# Substitutions in an antibody Fv against B0R6T4

The surface this antibody Fv covered on its target, the protein with UniProt accession B0R6T4, was a patchwork of loops and helices. The loops mixed acidic, polar and hydrophobic side chains, while one helix displayed a row of arginines.

Target sequence: MARFGVDEAGKGPVLGSMFAAAVAGDPAAVPDGVADSKRLSADRRAELDDRVRASMRVGVAEVPVDRIDDPETDMNTLTVAAQADALGRVVADGMAGYVDAGDVNEQRFGRRVANRVAADVAVTAEHGADDEYDLVAAASIVAKVARDAHVDALAAAFDADIGSGYPSDSTTREFLAAYVREHGELPECARASWQTSRDALGAAEQSALDEF

Starting Fv: VH: EVQLVESGGGLVKPGGSLRLSCAASGLAFSYAWMSWVRQAPGKGLEWVGRIKSKHDEETTDYAAPVQGRFTISRDDSKNTLYLQMNSLKTEDTAVYYCTTEWREDSGYYFDPWGQGTLVTVSS VL: DVQMTQSPSSLSASVGDRVTITCRASQGISSALAWYQQRPGKAPNLLIRDASSLESGVPSRFSGSGSGTDFTLTISTLQPEDFATYYCQQANSFPLTFGQGTKVEIK

Modelled complex:
């Protein structure tokens, strides 16, 4: 019986897009090893992503920085929209499956995802679903690989080491500080609405004022 | 079962300070936007302020009457929301409710609510 | 700020009556309106979101309607447990604001 799993990656970074992924197919066809997705190296994730895409249907949705910075929305709502978009690419009427809940109330999150999918699907949302269901774990891997590729593409475009894109990564913070110091503005890949971005702009502005 | 339990209310003189706590259980607290809503005796509901989740950078917003005097913070490791109230005035006398703020479609709503804690600001 | 005006401020009714409460926003809020019930000595409880969508566990005798600036809460057949104060709340823009409340009392 064909089922689905959905997850997202990249809610927390200050640089770049968030991604959601949906994986649909026979749960028995899920490659071995997806259950340890949180402990996998980038190379191992890429290998599993290749195997998942070879045996299952995969949908991916990207949420770019300009949507993340829209003051009329929030990350939980964007997560719903991304998961629904990814899921809608792989499902048909009558399918059922699990999504990783990205909001406080699992039932409300699941309802919001299902309501945005055109097909008539049964969505069960659970916190930590990627730890419990192989299809959700597979979706987690696909989303993380898409995010990793995105970060690599950004690093290449800026010809710079940008780190992981997370606020806690010192390489990421150093990249932001240097870019703002040199250009007087945030790089396009930075989420302007994040405190890390505001701090980088504030630090550069203060340095300019101190020169006078 | 989701529970929000407020504590720390009491009697305080004008100009004084008080710190309220809200302990959450049965709730995925780290995803939550949390709000304080107050109700003066015999009066209606008034939004006080909120703190967003870590995913939205824990930024805060305050109603104009409390801006600069009240500070909302959270400790996700303890599933606890805080309201630090400084420079209290008699018009701050109210029951203070802790509530989860969440979004559906294009709107923001409050559910669930705690049972409230009474703050009385009086000479 | 969006002001929310409820009408009436109080009413007396009997069990079995049809009760209608209105709420007007000072500017358009589309369908971003909630209704809350607060029984004496209790916290508010969300009844309706998005003007007309009943929350889980809310009896079907409650209904909401309206869009833009004019909204209505209806209790089709008032029950003893429905004696409470009802608040509307605009959910569209910050600061989030409430109506002043409508107290429904037993006749």
């Amino acid at each position: 019986m064909a089922r689905f799993g959905v997850d997202e990656a990249g809610k927390g970074p200050v640089l770049g897009s968030m991604f959601a992924a949906a994986v649909a197919g026979d749960p028995a066809a899920v490659p071995d090893g997806v259950a340890d997705s949180k402990r996998l190296s980038a190379d191992r994730r890429a290998e599993l992503d290749d195997r998942v895409r070879a045996s299952m249907r995969v949908g991916v949705a990207e949420v770019p920085v300009d949507r993340i910075d829209d003051p009329e929305t929030d990350m939980n709502t964007l997560t719903v929209a991304a998961q629904a978009d990814a899921l809608g690419r792989v499902v048909a009427d009558g399918m059922a499956g699990y999504v990783d809940a990205g909001d406080v109330n699992e039932q409300r999150f699941g309802r919001r995802v299902a309501n945005r999918v055109a097909a008539d699907v049964a969505v069960t949302a659970e916190h930590g679903a990627d730890d419990e269901y192989d299809l959700v774990a597979a979706a987690s891997i696909v989303a993380k690989v898409a995010r990793d590729a995105h970060v690599d593409a950004l690093a290449a475009a800026f010809d710079a080491d940008i780190g992981s894109g997370y606020p806690s990564d010192s390489t990421t913070r150093e990249f932001l500080a240097a870019y703002v110091r040199e250009h007087g503005e945030l790089p396009e890949c930075a989420r302007a609405s994040w405190q890390t971005s505001r701090d980088a702009l504030g630090a550069a502005e203060q340095s300019a004022l101190d020169e006078f | 079962e989701v529970q929000l339990v407020e504590s720390g209310g009491g009697l305080v003189k004008p100009g004084g300070s008080l710190r309220l706590s809200c302990a959450a259980s049965g709730l995925a607290f780290s995803y939550a936007w949390m709000s304080w809503v107050r109700q003066a005796p015999g009066k209606g509901l008034e939004w006080v302020g909120r703190i967003k989740s870590k995913h939205d950078e824990e930024t805060t917003d305050y109603a104009a009457p409390v801006q600069g005097r009240f500070t909302i913070s959270r400790d996700d490791s303890k599933n606890t929301l805080y309201l630090q109230m400084n420079s209290l005035k008699t018009e701050d006398t109210a029951v203070y409710y802790c509530t989860t703020e969440w979004r559906e479609d294009s709107g923001y709503y409050f559910d669930p609510w705690g049972q409230g804690t009474l703050v009385t600001v009086s000479s | 700020d969006v002001q929310m005006t409820q009408s009436p401020s109080s009413l007396s009714a009997s069990v079995g009556d049809r009760v209608t409460i209105t709420c007007r926003a000072s500017q358009g809020i589309s369908s971003a309106l909630a209704w809350y019930q607060q029984r004496p000595g209790k916290a508010p409880n969300l009844l309706i979101r998005d003007a007309s969508s009943l929350e889980s566990g809310v009896p079907s005798r409650f209904s909401g309607s309206g869009s833009g600036t004019d909204f209505t809460l209806t209790i089709s057949t008032l029950q003893p447990e429905d004696f409470a104060t009802y608040y509307c709340q605009q959910a569209n823009s910050f600061p989030l604001t409430f109506g002043q409340g409508t107290k429904v009392e037993i006749k």

All structures and binding outcomes here were computed, not measured. Binder residues are marked heavy or light, and numbering runs sequentially along each chain rather than following an antibody scheme.

## Trial 1: heavy Glu57Val

With heavy Glu57Val, the binder was predicted to bind much as before, so the starting design stayed. In CDR-H2, the glutamate had hydrogen-bonded to target Trp194 and the backbone of target Gln195. Valine kept only the packing against the tryptophan, which suggested that those hydrogen bonds added little.

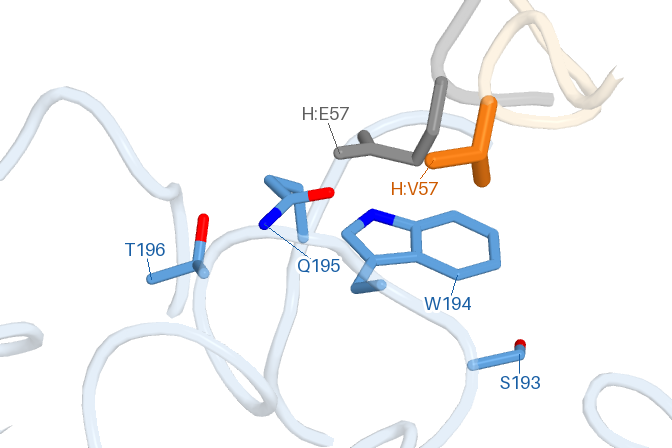
Heavy Glu57Val near target Trp194 and Gln195, with the old side chain gray, the new one orange and target residues blue. In every panel, a dashed line is a polar contact in that particular model; a bond that most other predictions lack is treated as absent in the text.

## Trial 2: light Arg49Glu

Against the starting design, the light Arg49Glu variant roughly tied on predicted affinity and was set aside. This framework arginine had sat near target Arg111, and glutamate turned that pairing of like charges into a salt bridge. However, heavy Arg103 lost its bridge to target Asp74, one of several shifts that may have offset the gain.

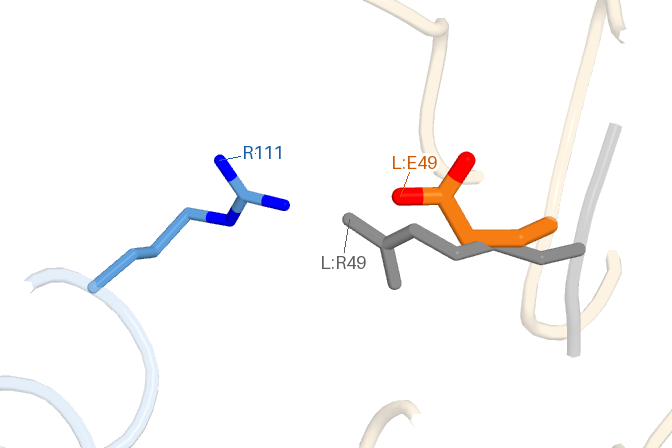
Light Arg49Glu beside target Arg111.

## Trial 3: light Arg49Tyr

When light Arg49Tyr was made, predicted binding improved, giving a new best design so far. Tyrosine removed the positive charge beside target Arg111 and hydrogen-bonded to it instead. Unlike glutamate, it left the other contacts intact, which may explain the difference.

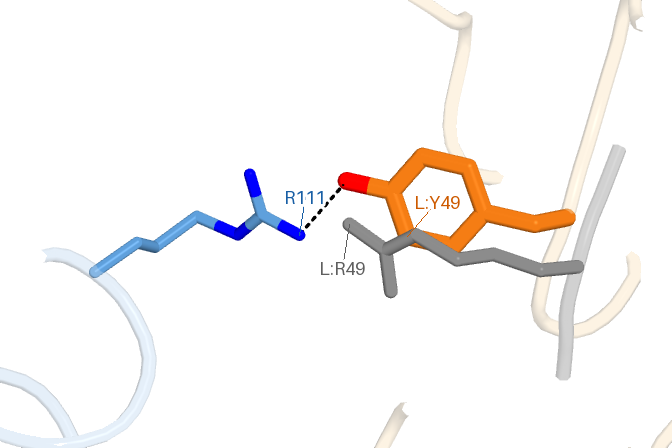
Light Arg49Tyr beside target Arg111.

## Trial 4: heavy Ala28Arg and Pro112Tyr

With heavy Ala28Arg and Pro112Tyr, the binder was expected to bind more avidly, and both were carried forward. In CDR-H1, arginine lay against target His127, as alanine had. In CDR-H3, proline had made no lasting contact, whereas tyrosine rested on target Val104 and hydrogen-bonded to target Asn105. That added reach was a plausible explanation, but neither substitution was tested alone.

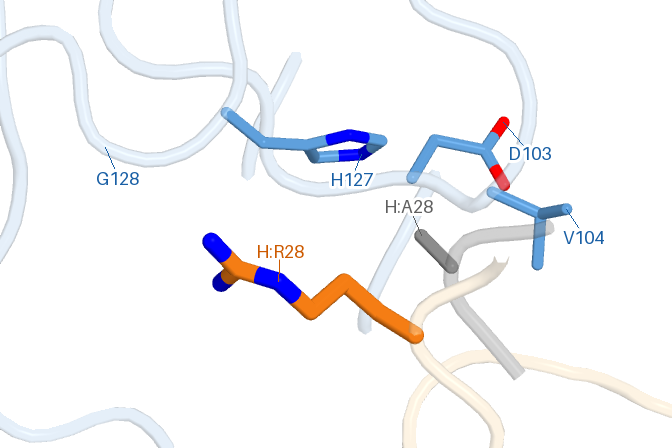
Heavy Ala28Arg with target Asp103, Val104, His127 and Gly128.

## Trial 5: heavy Arg28Ala and Asp56Ser

Against the best design so far, the variant with heavy Arg28Ala and Asp56Ser lost heavily on predicted affinity and was dropped. The arginine had touched target His127. The CDR-H2 aspartate had hydrogen-bonded to the backbone of target Met75 and lain against target Asp74 despite their like charges.

The variant could not be placed reliably on the target, so its contacts were unknown. Earlier designs had tolerated heavy Ala28, which cast suspicion on the serine without isolating it.

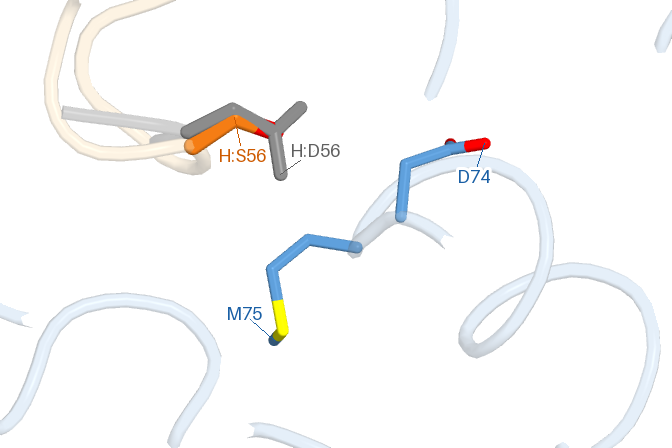
Heavy Asp56Ser with target Asp74 and Met75.

## Trial 6: heavy Tyr112Trp

After heavy Tyr112Trp, computed binding was comparable, and tyrosine stayed. Tryptophan still covered target Val104 and traded the hydrogen bond to target Asn105 for packing. Either aromatic ring seemed to suit this loop.

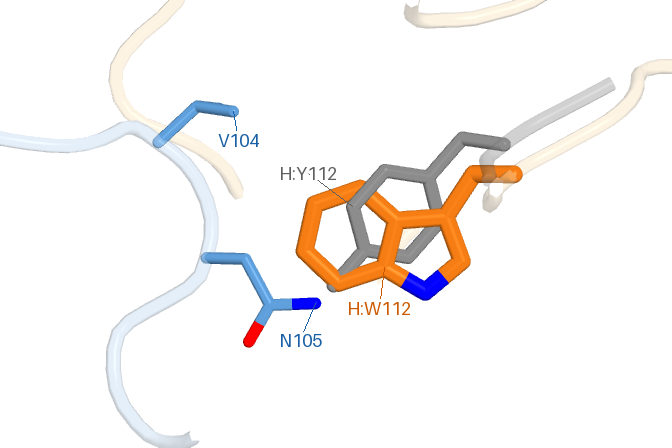
Heavy Tyr112Trp with target Val104 and Asn105.

## Trial 7: heavy Glu104Met

With heavy Glu104Met, the binder was predicted to bind far less avidly, so glutamate was retained. This CDR-H3 residue had formed salt bridges with target Arg111 and Arg112. Methionine is similar in length but uncharged, and the variant gave no trustworthy model of the complex. The arginine-rich helix probably needed a negative partner here.

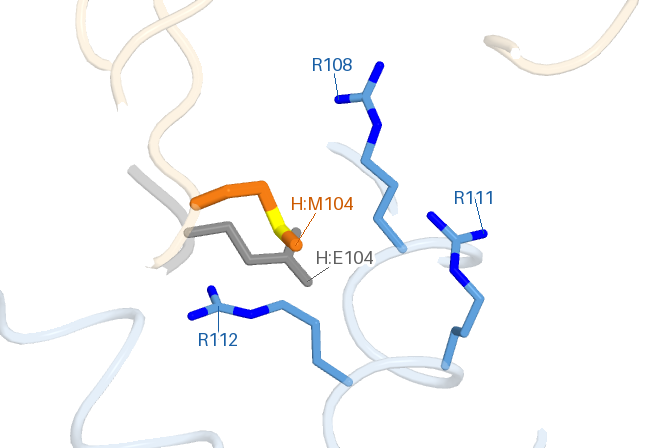
Heavy Glu104Met with target Arg108, Arg111 and Arg112.

## Trial 8: heavy Arg103Asn

The heavy Arg103Asn variant was about level with the best design so far on predicted affinity and was not adopted. The CDR-H3 arginine had engaged target Glu72 through a salt bridge and a hydrogen bond to its backbone. Asparagine instead hydrogen-bonded to target Asp74 and, through its own backbone, to target Thr77 and Arg112. One polar network apparently stood in for another.

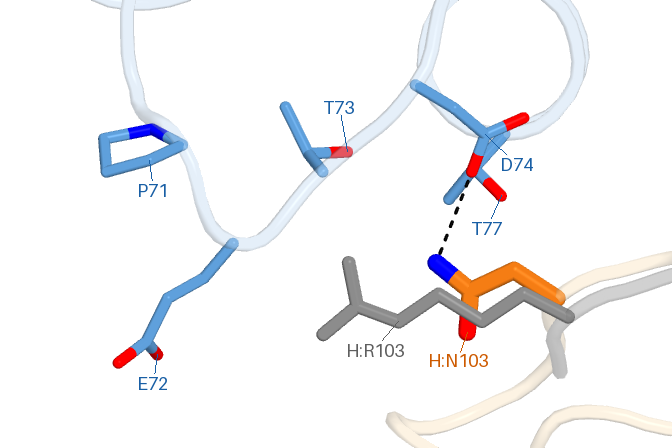
Heavy Arg103Asn with target Glu72, Asp74 and Thr77.

## Trial 9: heavy Glu57Gly

Once heavy Glu57Gly was made, modelled binding was better, and the substitution was kept. The glutamate had leaned on target Trp194, whereas glycine made a backbone hydrogen bond to target Arg198. Because valine had earlier removed the charge without benefit, glycine's small size or backbone freedom was the likelier cause.

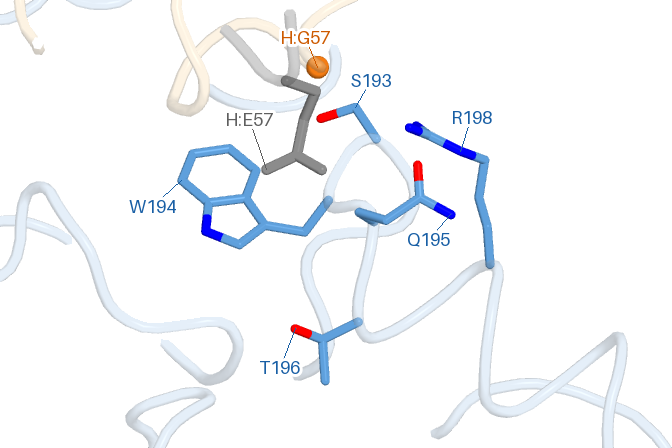
Heavy Glu57Gly with target Trp194, Gln195 and Arg198.

## Trial 10: heavy Leu27Tyr

With heavy Leu27Tyr, the binder was expected to hold the target about as before, and leucine remained. Both side chains met target Val104 from CDR-H1. The ring found no additional partner, so leucine's hydrophobic surface appeared sufficient.

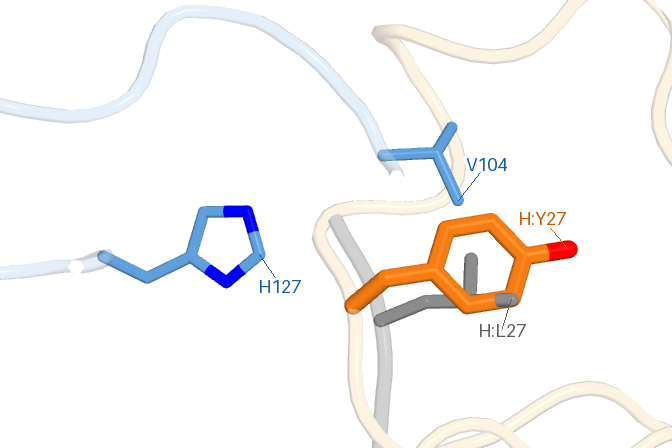
Heavy Leu27Tyr with target Val104 and His127.

## Trial 11: heavy His55Tyr

Against the best design so far, the heavy His55Tyr variant won on predicted affinity and took its place. Both CDR-H2 rings nestled against target Lys11, Gly12, Met75 and Trp194, so the contacts alone did not explain the gain. The larger tyrosine may have filled the space more snugly.

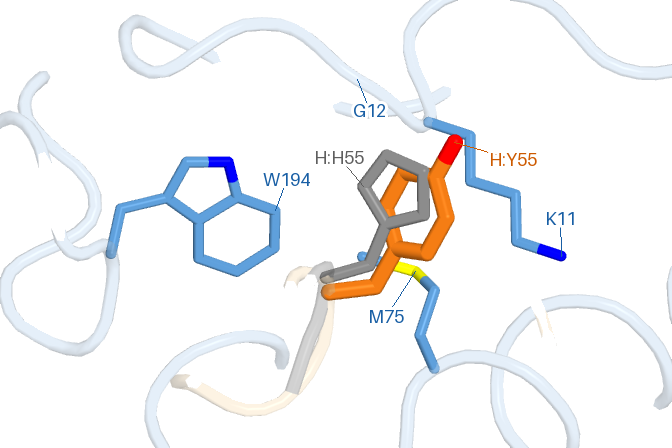
Heavy His55Tyr with target Lys11, Gly12, Met75 and Trp194.

## Trial 12: heavy Asp111Trp

When heavy Asp111Trp was made, predicted binding was far poorer, and the variant was discarded. The CDR-H3 aspartate had formed a salt bridge with target Arg108, which tryptophan could only lie against. Heavy Tyr55 also lost touch with target Met75 and Trp194, suggesting that the bulk disturbed the wider fit.

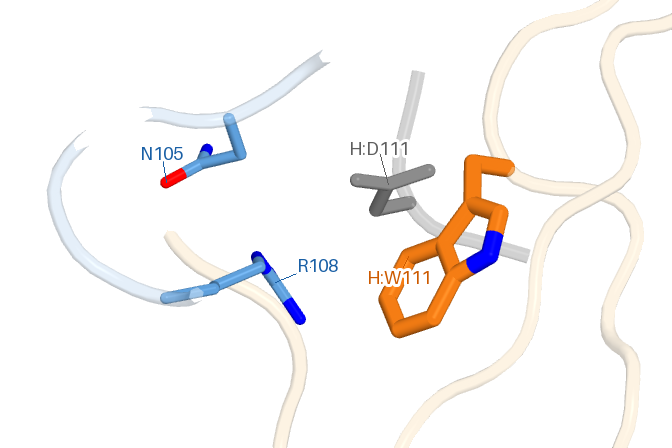
Heavy Asp111Trp with target Asn105 and Arg108.

## Trial 13: heavy Arg103Lys

With heavy Arg103Lys, the binder was computed to bind about equally well, so arginine stayed. Lysine preserved the hydrogen bond to the backbone of target Glu72 but touched target Asp74 without the former salt bridge. Like asparagine, it suggested that this position accepted varied polar side chains.

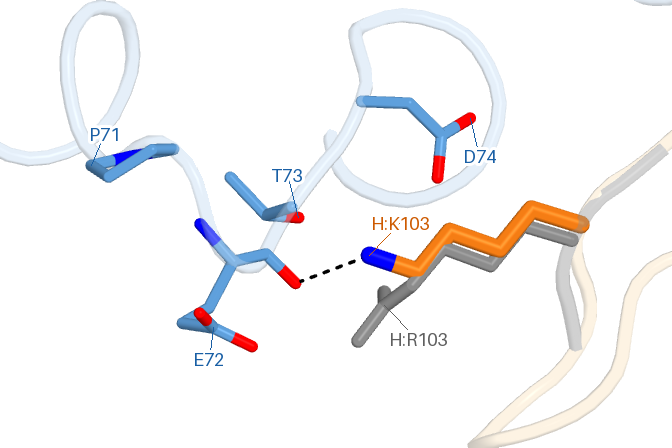
Heavy Arg103Lys with target Pro71, Glu72, Thr73 and Asp74.

## Trial 14: heavy Ala32Trp and Trp102Glu

The variant with heavy Ala32Trp and Trp102Glu fell far behind the best design so far on predicted affinity and was rejected. In CDR-H1, alanine had only grazed target Val104, and tryptophan pressed against it. In CDR-H3, glutamate replaced a ring lying on target Arg108, formed a salt bridge with that arginine and also touched target Val104.

These contacts looked attractive, but the binder shifted. Heavy Leu27 left target Val104, and heavy Tyr31 lost its hold on target Lys11 and Asn76. Crowding by the new ring, loss of the old one, or both could have been responsible.

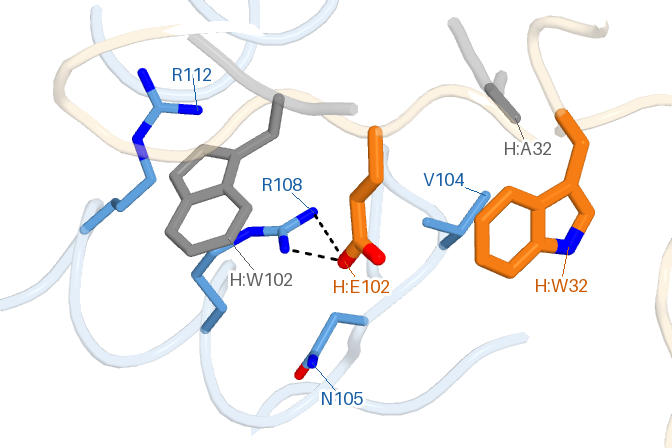
Heavy Ala32Trp and Trp102Glu with target Val104, Asn105, Arg108 and Arg112.

## The resulting design

The best design overall came from trial 11 and carried light Arg49Tyr with heavy Ala28Arg, His55Tyr, Glu57Gly and Pro112Tyr. It was predicted to bind far better than the start, with a confidently modelled interface.

Final Fv: VH: EVQLVESGGGLVKPGGSLRLSCAASGLRFSYAWMSWVRQAPGKGLEWVGRIKSKYDGETTDYAAPVQGRFTISRDDSKNTLYLQMNSLKTEDTAVYYCTTEWREDSGYYFDYWGQGTLVTVSS VL: DVQMTQSPSSLSASVGDRVTITCRASQGISSALAWYQQRPGKAPNLLIYDASSLESGVPSRFSGSGSGTDFTLTISTLQPEDFATYYCQQANSFPLTFGQGTKVEIK

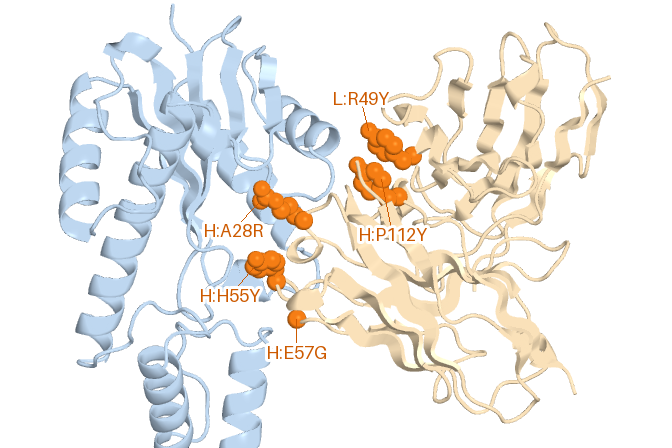
The whole final complex, with the target pale blue, the binder pale orange and side chains that differ from the start as orange spheres.

## What this target wants from a binder

Along the target's arginine-rich helix, the predictions favored acidic partners: heavy Glu104 for target Arg111 and Arg112, and heavy Asp111 for target Arg108. Nearby, at light position 49, a neutral, hydrogen-bonding tyrosine did better than either charge tried.

Over the target's loops, they favored tyrosine at heavy 55, glycine at heavy 57, and arginine at heavy 28 together with an aromatic ring at heavy 112. Heavy 27 accepted leucine or tyrosine, and heavy 103 accepted arginine, lysine or asparagine.

The predictions argued against replacing heavy Glu104 or Asp111 with hydrophobic residues. Less certainly, because the evidence came from paired substitutions, they favored keeping heavy Asp56, the ring of heavy Trp102 and a small side chain at heavy 32.